# Working a two-phenylalanine loop: a minibinder against a DUF695 domain

Two adjacent phenylalanines in a loop are the most distinctive feature of this site. The target is a DUF695 domain-containing protein from Flavobacteriaceae, and the binder is an 81-residue minibinder. Every structure here, and every effect on binding, is a computed score's prediction and not a laboratory measurement.

Target sequence: MVIKPADKKIVDNTFSRIIKDTFQEPLKDIININYKVKKATIPNLFFDYNLDGIGYNGIIYTVKSIDLNSDKPIDQIRKDISEFESLNPRIDLFGESNNFPPNKNKHYLVIDKYEGQKASYKELYEILSGQKSSDCNYKLINSNDLKDVTSEIKKNNAHKFSELIEKNSL

Starting design: SRLERQVREDREEFRRMMRSGRRPELILEAYFEDKGDYIQLYRRGDRYFIRNLDDGNIARLTRREFDGLIYIHDEQERRRQ

The two are predicted to dock like this:
């Protein structure tokens, strides 16, 4: 392993590397990776939204990852989660308008346990991990389980969500 | 489609309320720096709306979405100090 001795930024990027290697690289030719869902293309959106991945085959898959162990401020983390929660029902309704069955879409939030000492981050993880599945519109998973999501998407022969958008614009 | 109908109905509801004696109250008008948009947030009872001043789009919000946008704005203003 080669580490530059002059690097001064202390950033744990293990989570980002897991997301890249386990999800993004294996799926980059199958679904949209690092995709911005634009408000201009889905009528009930009021902002653009960023996702780690989005694809479809009979249902829609959305994947968002959030690294609690990075240097990202807590209010940015809360905002990112809130945006994902806001997006998912709007994607569901878009899917229904494209004849996808209701309540079958799969929305994944990838978050690992916070390992630092900041109380607000610990509390946020406890709230997220303690939610009942009936009380949120996504499934919380750890990065160690992300390969199962990748496998599911491959087995279902998913397509890029952008292809669905293109069909609707014709 | 169902989506297009819902969007149209929400916009019509907002416009009807704005013309009536039950007008939604303007709670916030602000520039959201991370989105690059000027936004109006409205409330009347249990109904919440967002109006994007840059493109004219109007959408209905859940209470949770509305509260989240107020929080984001308040944090943005705090950072300016």
């Amino acid at each position: 392993m080669v580490i530059k001795p002059a690097d001064k930024k202390i950033v744990d990027n293990t989570f980002s590397r897991i997301i890249k290697d386990t999800f993004q690289e294996p799926l980059k030719d199958i679904i949209n990776i690092n995709y911005k869902v634009k408000k201009a293309t889905i009528p009930n959106l009021f902002f653009d939204y960023n996702l780690d991945g989005i694809g479809y085959n009979g249902i829609i898959y959305t994947v968002k990852s959030i690294d609690l162990n990075s240097d990202k401020p807590i209010d940015q983390i809360r905002k990112d989660i809130s945006e994902f929660e806001s997006l998912n029902p709007r994607i569901d309704l878009f899917g229904e308008s494209n004849n996808f069955p209701p309540n079958k879409n799969k929305h994944y939030l990838v978050i690992d346990k916070y390992e630092g000492q900041k109380a607000s981050y610990k509390e946020l993880y406890e709230i997220l991990s303690g939610q009942k599945s009936s009380d949120c519109n996504y499934k919380l998973i750890n990065s160690n389980d992300l390969k199962d999501v990748t496998s599911e998407i491959k087995k279902n022969n998913a397509h890029k969500f952008s292809e669905l958008i293109e069909k609707n614009s014709l | 489609s169902r989506l297009e109908r819902q969007v149209r109905e929400d916009r019509e509801e907002f416009r009807r309320m704005m013309r009536s004696g039950r007008r939604p109250e303007l709670i916030l008008e602000a520039y959201f720096e991370d989105k690059g948009d000027y936004i109006q947030l409205y409330r009347r009872g249990d109904r919440y709306f967002i109006r994007n001043l840059d493109d004219g789009n109007i959408a209905r919000l859940t209470r949770r979405e509305f509260d989240g946008l107020i929080y984001i704005h308040d944090e943005q203003e705090r950072r300016r100090q």

The phenylalanines are F46 and F47 of the target, in a loop that also offers P43, N44 and L45. Beside them lie helices rich in charge, including D75, K79, E83, E85 and R90. The starting binder meets the loop with apolar residues such as V7, I50, L61 and L69, and the helices with charged ones such as K35, R64 and E65. Each design below mutates the current lead, meaning the best design so far, and replaces it only if predicted to be better.

## Design 1: R64L

The first design makes the R64L mutation in the binder's second helix, and computed binding goes down sharply. The current lead remains the starting design. There, R64 forms a salt bridge with the target's E85. Leucine has no charge to offer that glutamate, which probably explains much of the loss. The model gives no reliable placement for the mutant, so its new contacts can't be read.

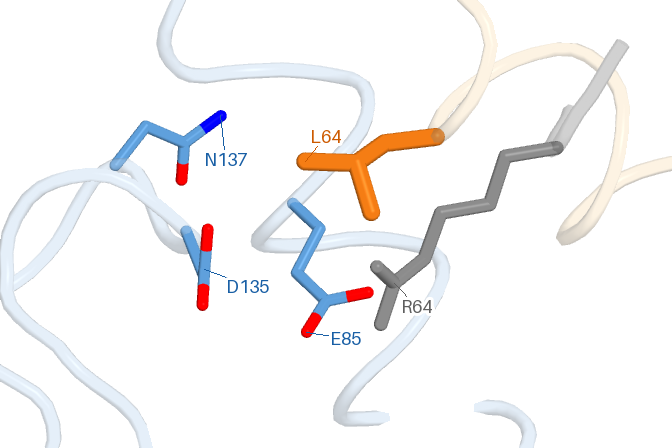
Close-up of R64L, with the old side chain in gray, the new one in orange and target residues E85, D135 and N137 in blue. These views use one predicted model apiece and draw its polar contacts as dashes; the text counts only contacts that most of the models share.

## Design 2: K35I

K35I changes a binder loop residue, and the design is predicted to bind much more weakly. The lead is unchanged. K35 does several jobs at once: it lies against F47, its side chain hydrogen-bonds to the backbone of D48, and it pairs with E83, although K79 is a like charge nearby. Isoleucine could still offer F47 an apolar surface, but neither the charge nor the hydrogen bond, a likely reason for the drop. The mutant's pose is too uncertain to compare directly.

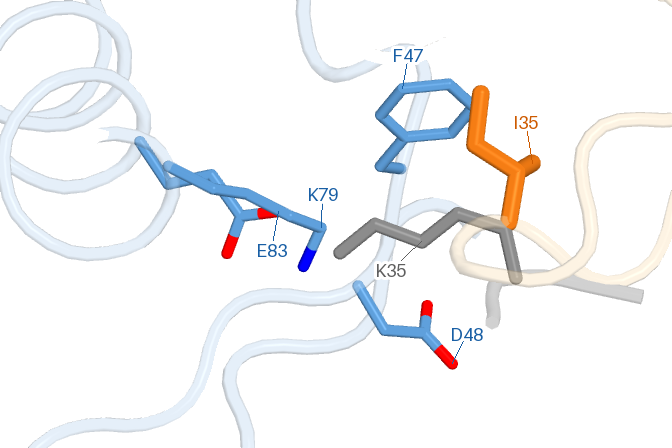
Close-up of K35I, laid onto the earlier design's pose, with target residues F47, D48, K79 and E83.

## Design 3: V7E

With V7E, on the binder's first helix, the mutation is expected to reduce affinity, and the lead stays as it was. V7 is a small apolar residue resting against P43 and N44 of the target loop. Glutamate is both charged and longer, so either property could be at fault; this design alone can't separate them. Nor does the model settle on a dependable arrangement that would show where the new side chain goes.

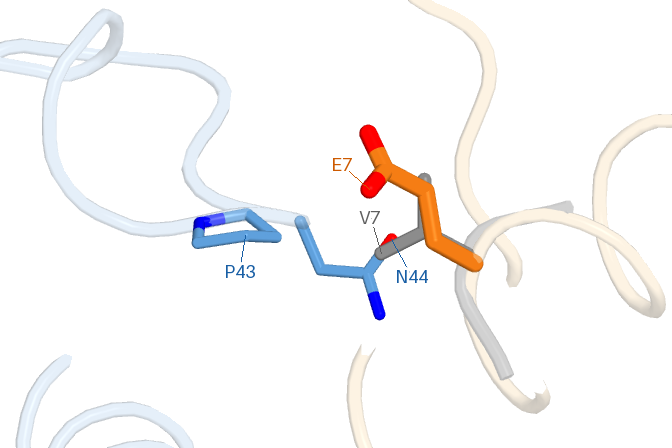
Close-up of V7E, with target residues P43 and N44.

## Design 4: V7M

The same position now takes methionine, V7M, and again computed binding goes down. The starting design is still the lead. Methionine is uncharged and largely apolar, so charge can't be the whole story at this site. It is, however, longer than valine, as glutamate is, and limited room beside P43 and N44 would fit both results. That remains an inference, because this pose is unreliable too.

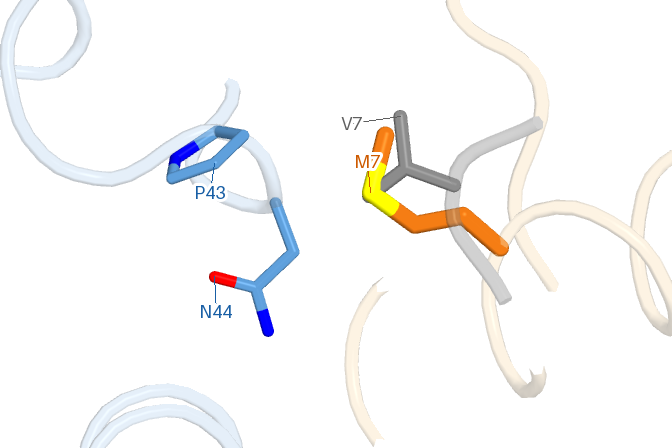
Close-up of V7M, with target residues P43 and N44.

## Design 5: N57H

N57H, on the binder's fourth strand, is predicted to bind more tightly and becomes the current lead. N57 only grazes P43 and L45. In its place, the side chain of H57 hydrogen-bonds to the backbone of L45 and lies against F46, while the binder's E65 also comes to rest on F46. Histidine probably suits this spot because it is both polar and aromatic, so it can serve the loop's backbone and its phenylalanine together.

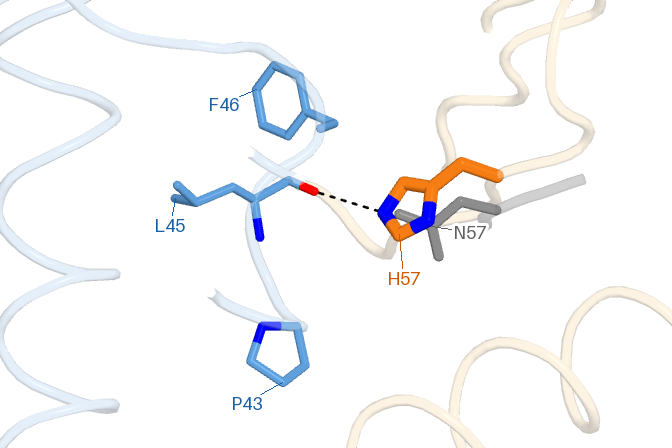
Close-up of N57H, with target residues P43, L45 and F46.

## Design 6: K35F

Position 35 returns with K35F, now alongside H57, and computed binding goes down by a large margin. The lead keeps its lysine. Phenylalanine might look like a natural partner for F47, yet it can't replace the lysine's salt bridge with E83 or its side-chain hydrogen bond to the backbone of D48. Losing that polar role likely matters here, as it would for isoleucine. No trustworthy pose is available to show what the new ring does.

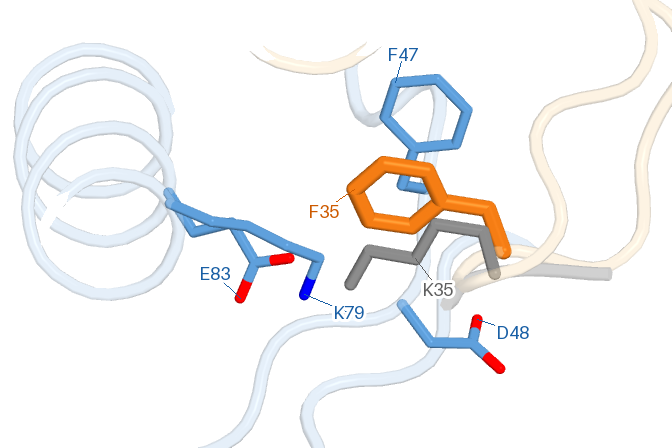
Close-up of K35F, with target residues F47, D48, K79 and E83.

## Design 7: K35H

K35H leaves computed binding essentially level, so the mutation isn't carried forward. H35 still lies against F47, and it exchanges the lysine's salt bridge with E83 for a hydrogen bond to the same residue. The hydrogen bond to the backbone of D48 is gone, as is a contact between the binder's A59 and F46. Histidine's polarity probably lets it retain enough of the lysine's role, which isoleucine and phenylalanine can't do.

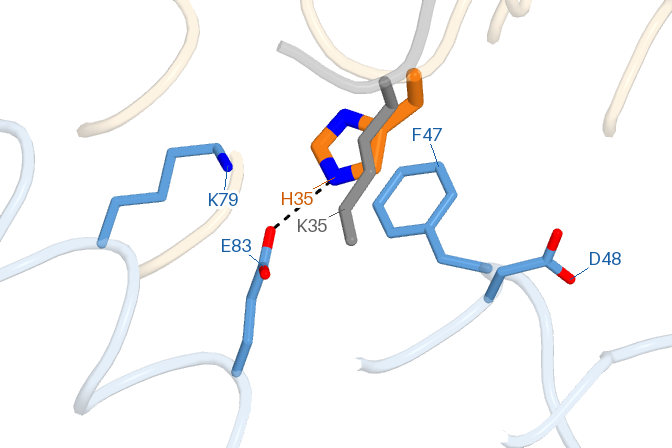
Close-up of K35H, with target residues F47, D48, K79 and E83.

## Design 8: I72F

I72F, on the second helix, is expected to enhance affinity by a wide margin, and it joins H57 in the new lead. I72 touches only K79, whereas F72 reaches R78, K79 and S82 along the target helix. The larger aromatic side chain likely gains by covering more surface. Other contacts shift: I50 now meets F47, and H57 adds a hydrogen bond to the backbone of P43, but H57 and A59 leave F46 and Y71 leaves R78.

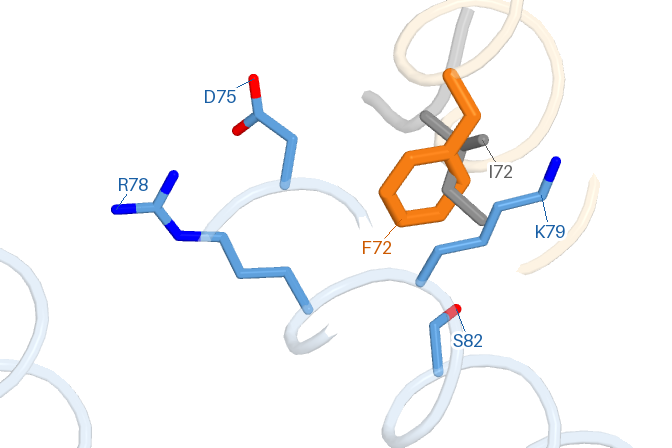
Close-up of I72F, with target residues D75, R78, K79 and S82.

## Design 9: A59V

On the fourth strand, A59V sends computed binding up, and the lead now carries H57, F72 and V59. A59 makes only slight contact with N44, L45 and F46, while V59 sits firmly against N44 and F46. A modest increase in apolar bulk is the probable benefit. Around it, the binder's F32 gains contact with F47, I50 loses its own contact there, and H57 gives up its hydrogen bond to L45 while keeping the one to P43.

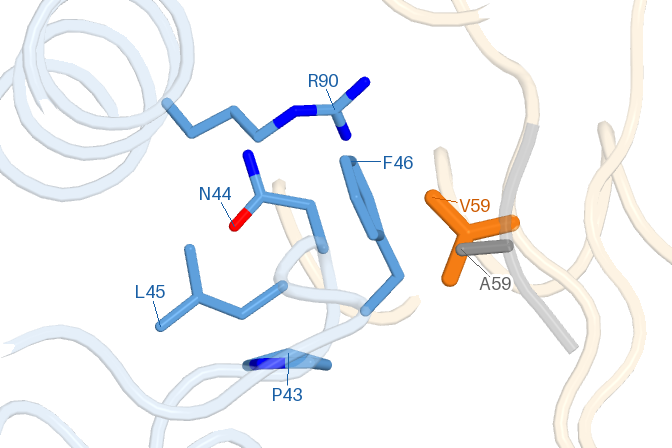
Close-up of A59V, with target residues P43, N44, L45, F46 and R90.

## Design 10: L61I

L61I exchanges one apolar loop residue for another, with no real change in predicted binding; the lead stands. Both L61 and I61 rest against F46. The two side chains are equal in size and differ only in where they branch, which may be why F46 accepts either.

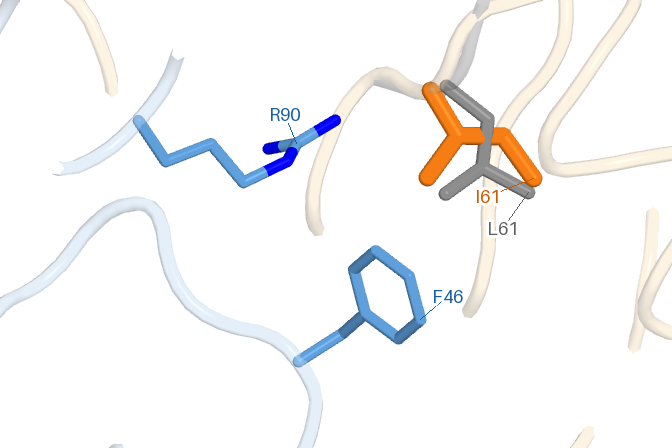
Close-up of L61I, with target residues F46 and R90.

## Design 11: K35H

K35H is tried again, now beside F72 and V59, and once more computed binding barely moves. The lead retains K35. As before, H35 keeps its contact with F47 and hydrogen-bonds to E83, giving up the salt bridge and the hydrogen bond to the backbone of D48. The binder's D34 also moves out of its unfavorable closeness to E83, a possible small compensation.

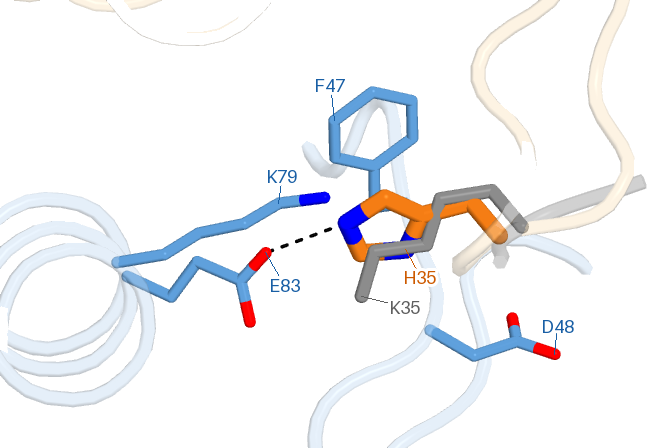
Close-up of K35H in the later lead, with target residues F47, D48, K79 and E83.

## Design 12: I50V

I50V trims an apolar residue on the third strand, and the design is predicted to bind about as well as the lead, which doesn't change. Either side chain lies against F46. Valine is just one carbon smaller, so the apolar contact probably survives with little cost.

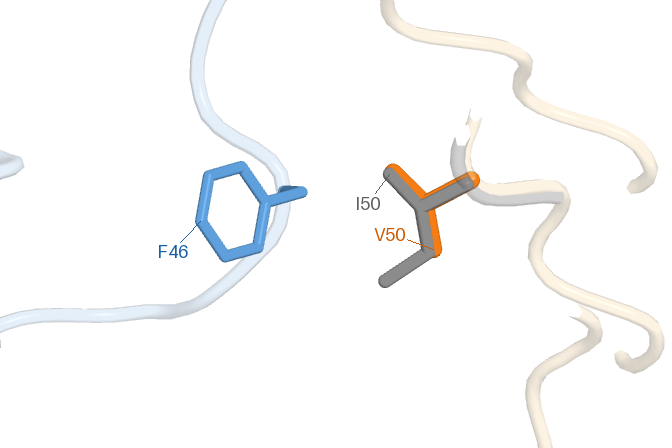
Close-up of I50V, with target residue F46.

## Design 13: E75I

Near the end of the second helix, E75I has next to no effect on computed binding, and E75 stays in the lead. The binder's E75 lies against the target's D75, two negative charges side by side. I75 keeps the contact and removes the repulsion, but the expected relief doesn't show in the prediction. The contacts don't explain why.

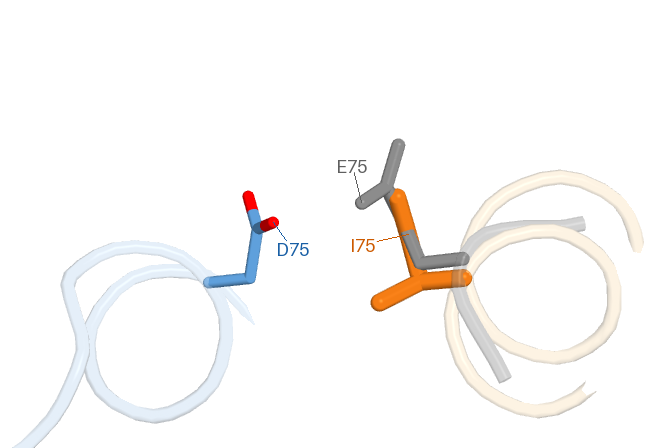
Close-up of E75I, with target residue D75.

## Design 14: D34K

D34K reverses a charge in the binder loop, yet computed binding holds steady and the lead is kept. D34 forms a salt bridge with K79 but also sits close to E83, a like charge. K34 has neither interaction and instead rests against the target's Q76. Losing one favorable and one unfavorable charge contact may roughly balance out.

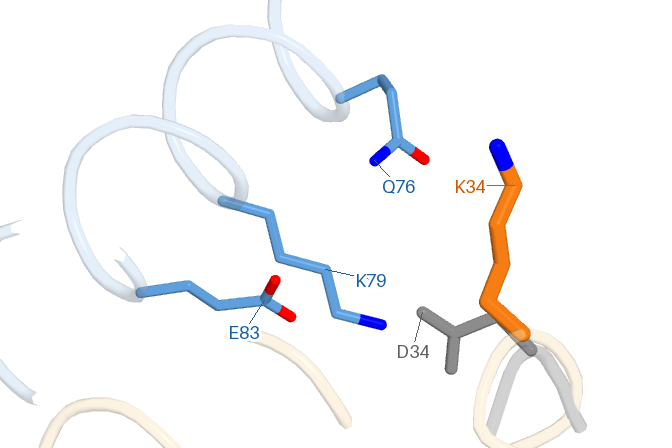
Close-up of D34K, with target residues Q76, K79 and E83.

## Design 15: Q6E

For Q6E, on the first helix, predicted affinity is much the same, so Q6 remains. Q6 has only a marginal contact with the target's L93, and E6 has no lasting one. Elsewhere, I50 regains F47 and H57 regains its hydrogen bond to the backbone of L45, without a visible gain in the prediction. A side chain that contributes so little can probably change at little cost.

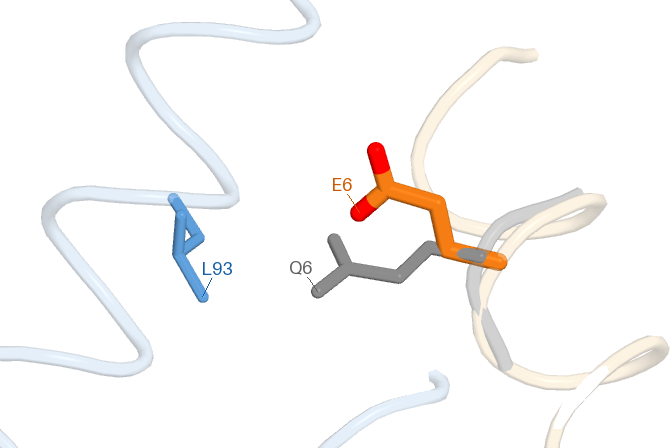
Close-up of Q6E, with target residue L93.

## Design 16: E75K

E75K puts a positive charge opposite the target's D75, and computed binding is still about level; the lead is unaltered. K75 keeps the contact and turns the like-charge pair into a salt bridge. Even that apparently sensible exchange earns nothing clear, and the contacts offer no explanation. As with isoleucine, this position seems to carry little weight.

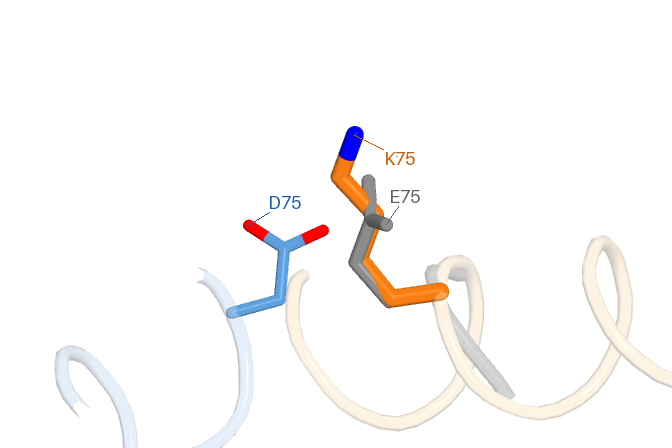
Close-up of E75K, with target residue D75.

## Design 17: Q76Y

Next along the helix, Q76Y gives a design expected to bind no differently from the lead, which stays in place. Neither the binder's Q76 nor Y76 has a lasting contact with the target, so a small effect is unsurprising. I50 gains F47, while K35 loses its hydrogen bond to the backbone of D48.

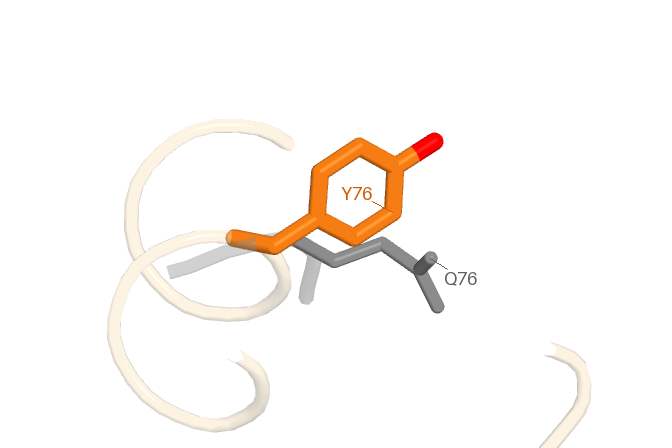
Close-up of Q76Y, where no target residue is close enough to be drawn.

## Design 18: Q6M

Q6M gives position 6 an apolar side chain, and computed binding stays flat, leaving the lead as it is. Unlike Q6, M6 settles against L93. The added apolar contact is chemically reasonable but brings no clear predicted benefit, perhaps because it lies at a minor part of the interface.

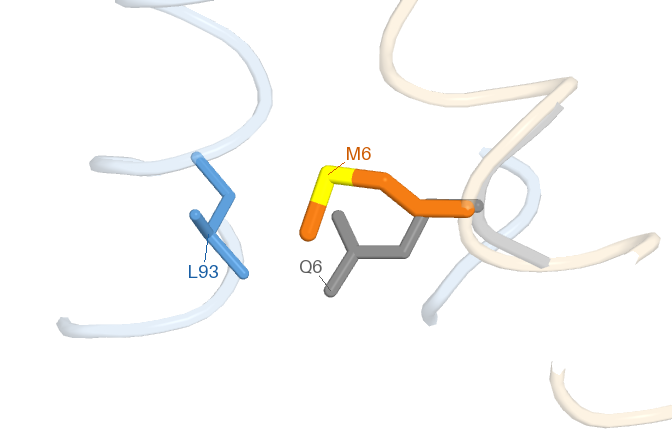
Close-up of Q6M, with target residue L93.

## The final design

The best design overall is the one reached with A59V. It carries N57H, I72F and A59V, and its computed binding is far above that of the starting design.

Final design: SRLERQVREDREEFRRMMRSGRRPELILEAYFEDKGDYIQLYRRGDRYFIRNLDDGHIVRLTRREFDGLIYFHDEQERRRQ

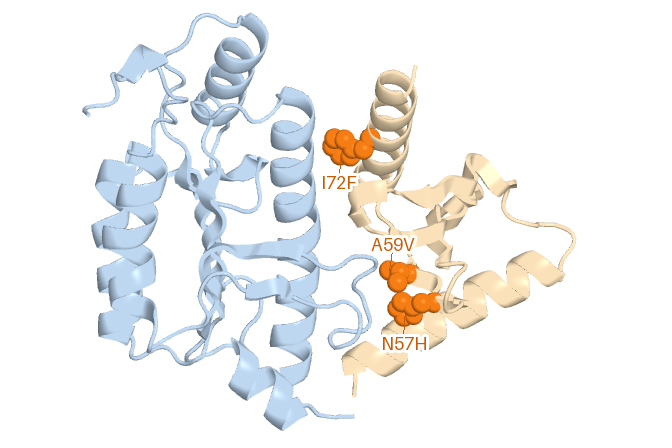
The whole final complex, with the target in pale blue, the binder in pale orange and the side chains that differ from the start as orange spheres.

## What this target wants from a binder

Around F46 and F47, the predictions favor apolar and aromatic side chains, with polar groups placed to reach the loop's backbone. H57 does both kinds of work when introduced, though in the final model only its hydrogen bond to the backbone of P43 remains. V59 adds useful bulk against N44 and F46. L61 and I50 also meet F46, but similar apolar residues serve equally well there.

Position 7 favors a compact valine beside P43 and N44; both longer replacements are predicted to weaken binding. Position 35 needs a side chain that can touch F47 and still make a polar interaction with E83. Lysine and histidine manage this, while isoleucine and phenylalanine are best avoided.

On the helices, the predictions favor a broad aromatic at position 72, over R78, K79 and S82, and an arginine at position 64, facing E85. Leucine is the only alternative tried at 64, so the case for arginine in particular is untested. Positions 6, 34, 75 and 76 tolerate the changes tried, and even a new salt bridge to D75 brings no clear gain. The broader lesson is to protect the polar anchors, fill the space beside the phenylalanine loop without crowding P43 and N44, and not expect every added contact to improve predicted binding.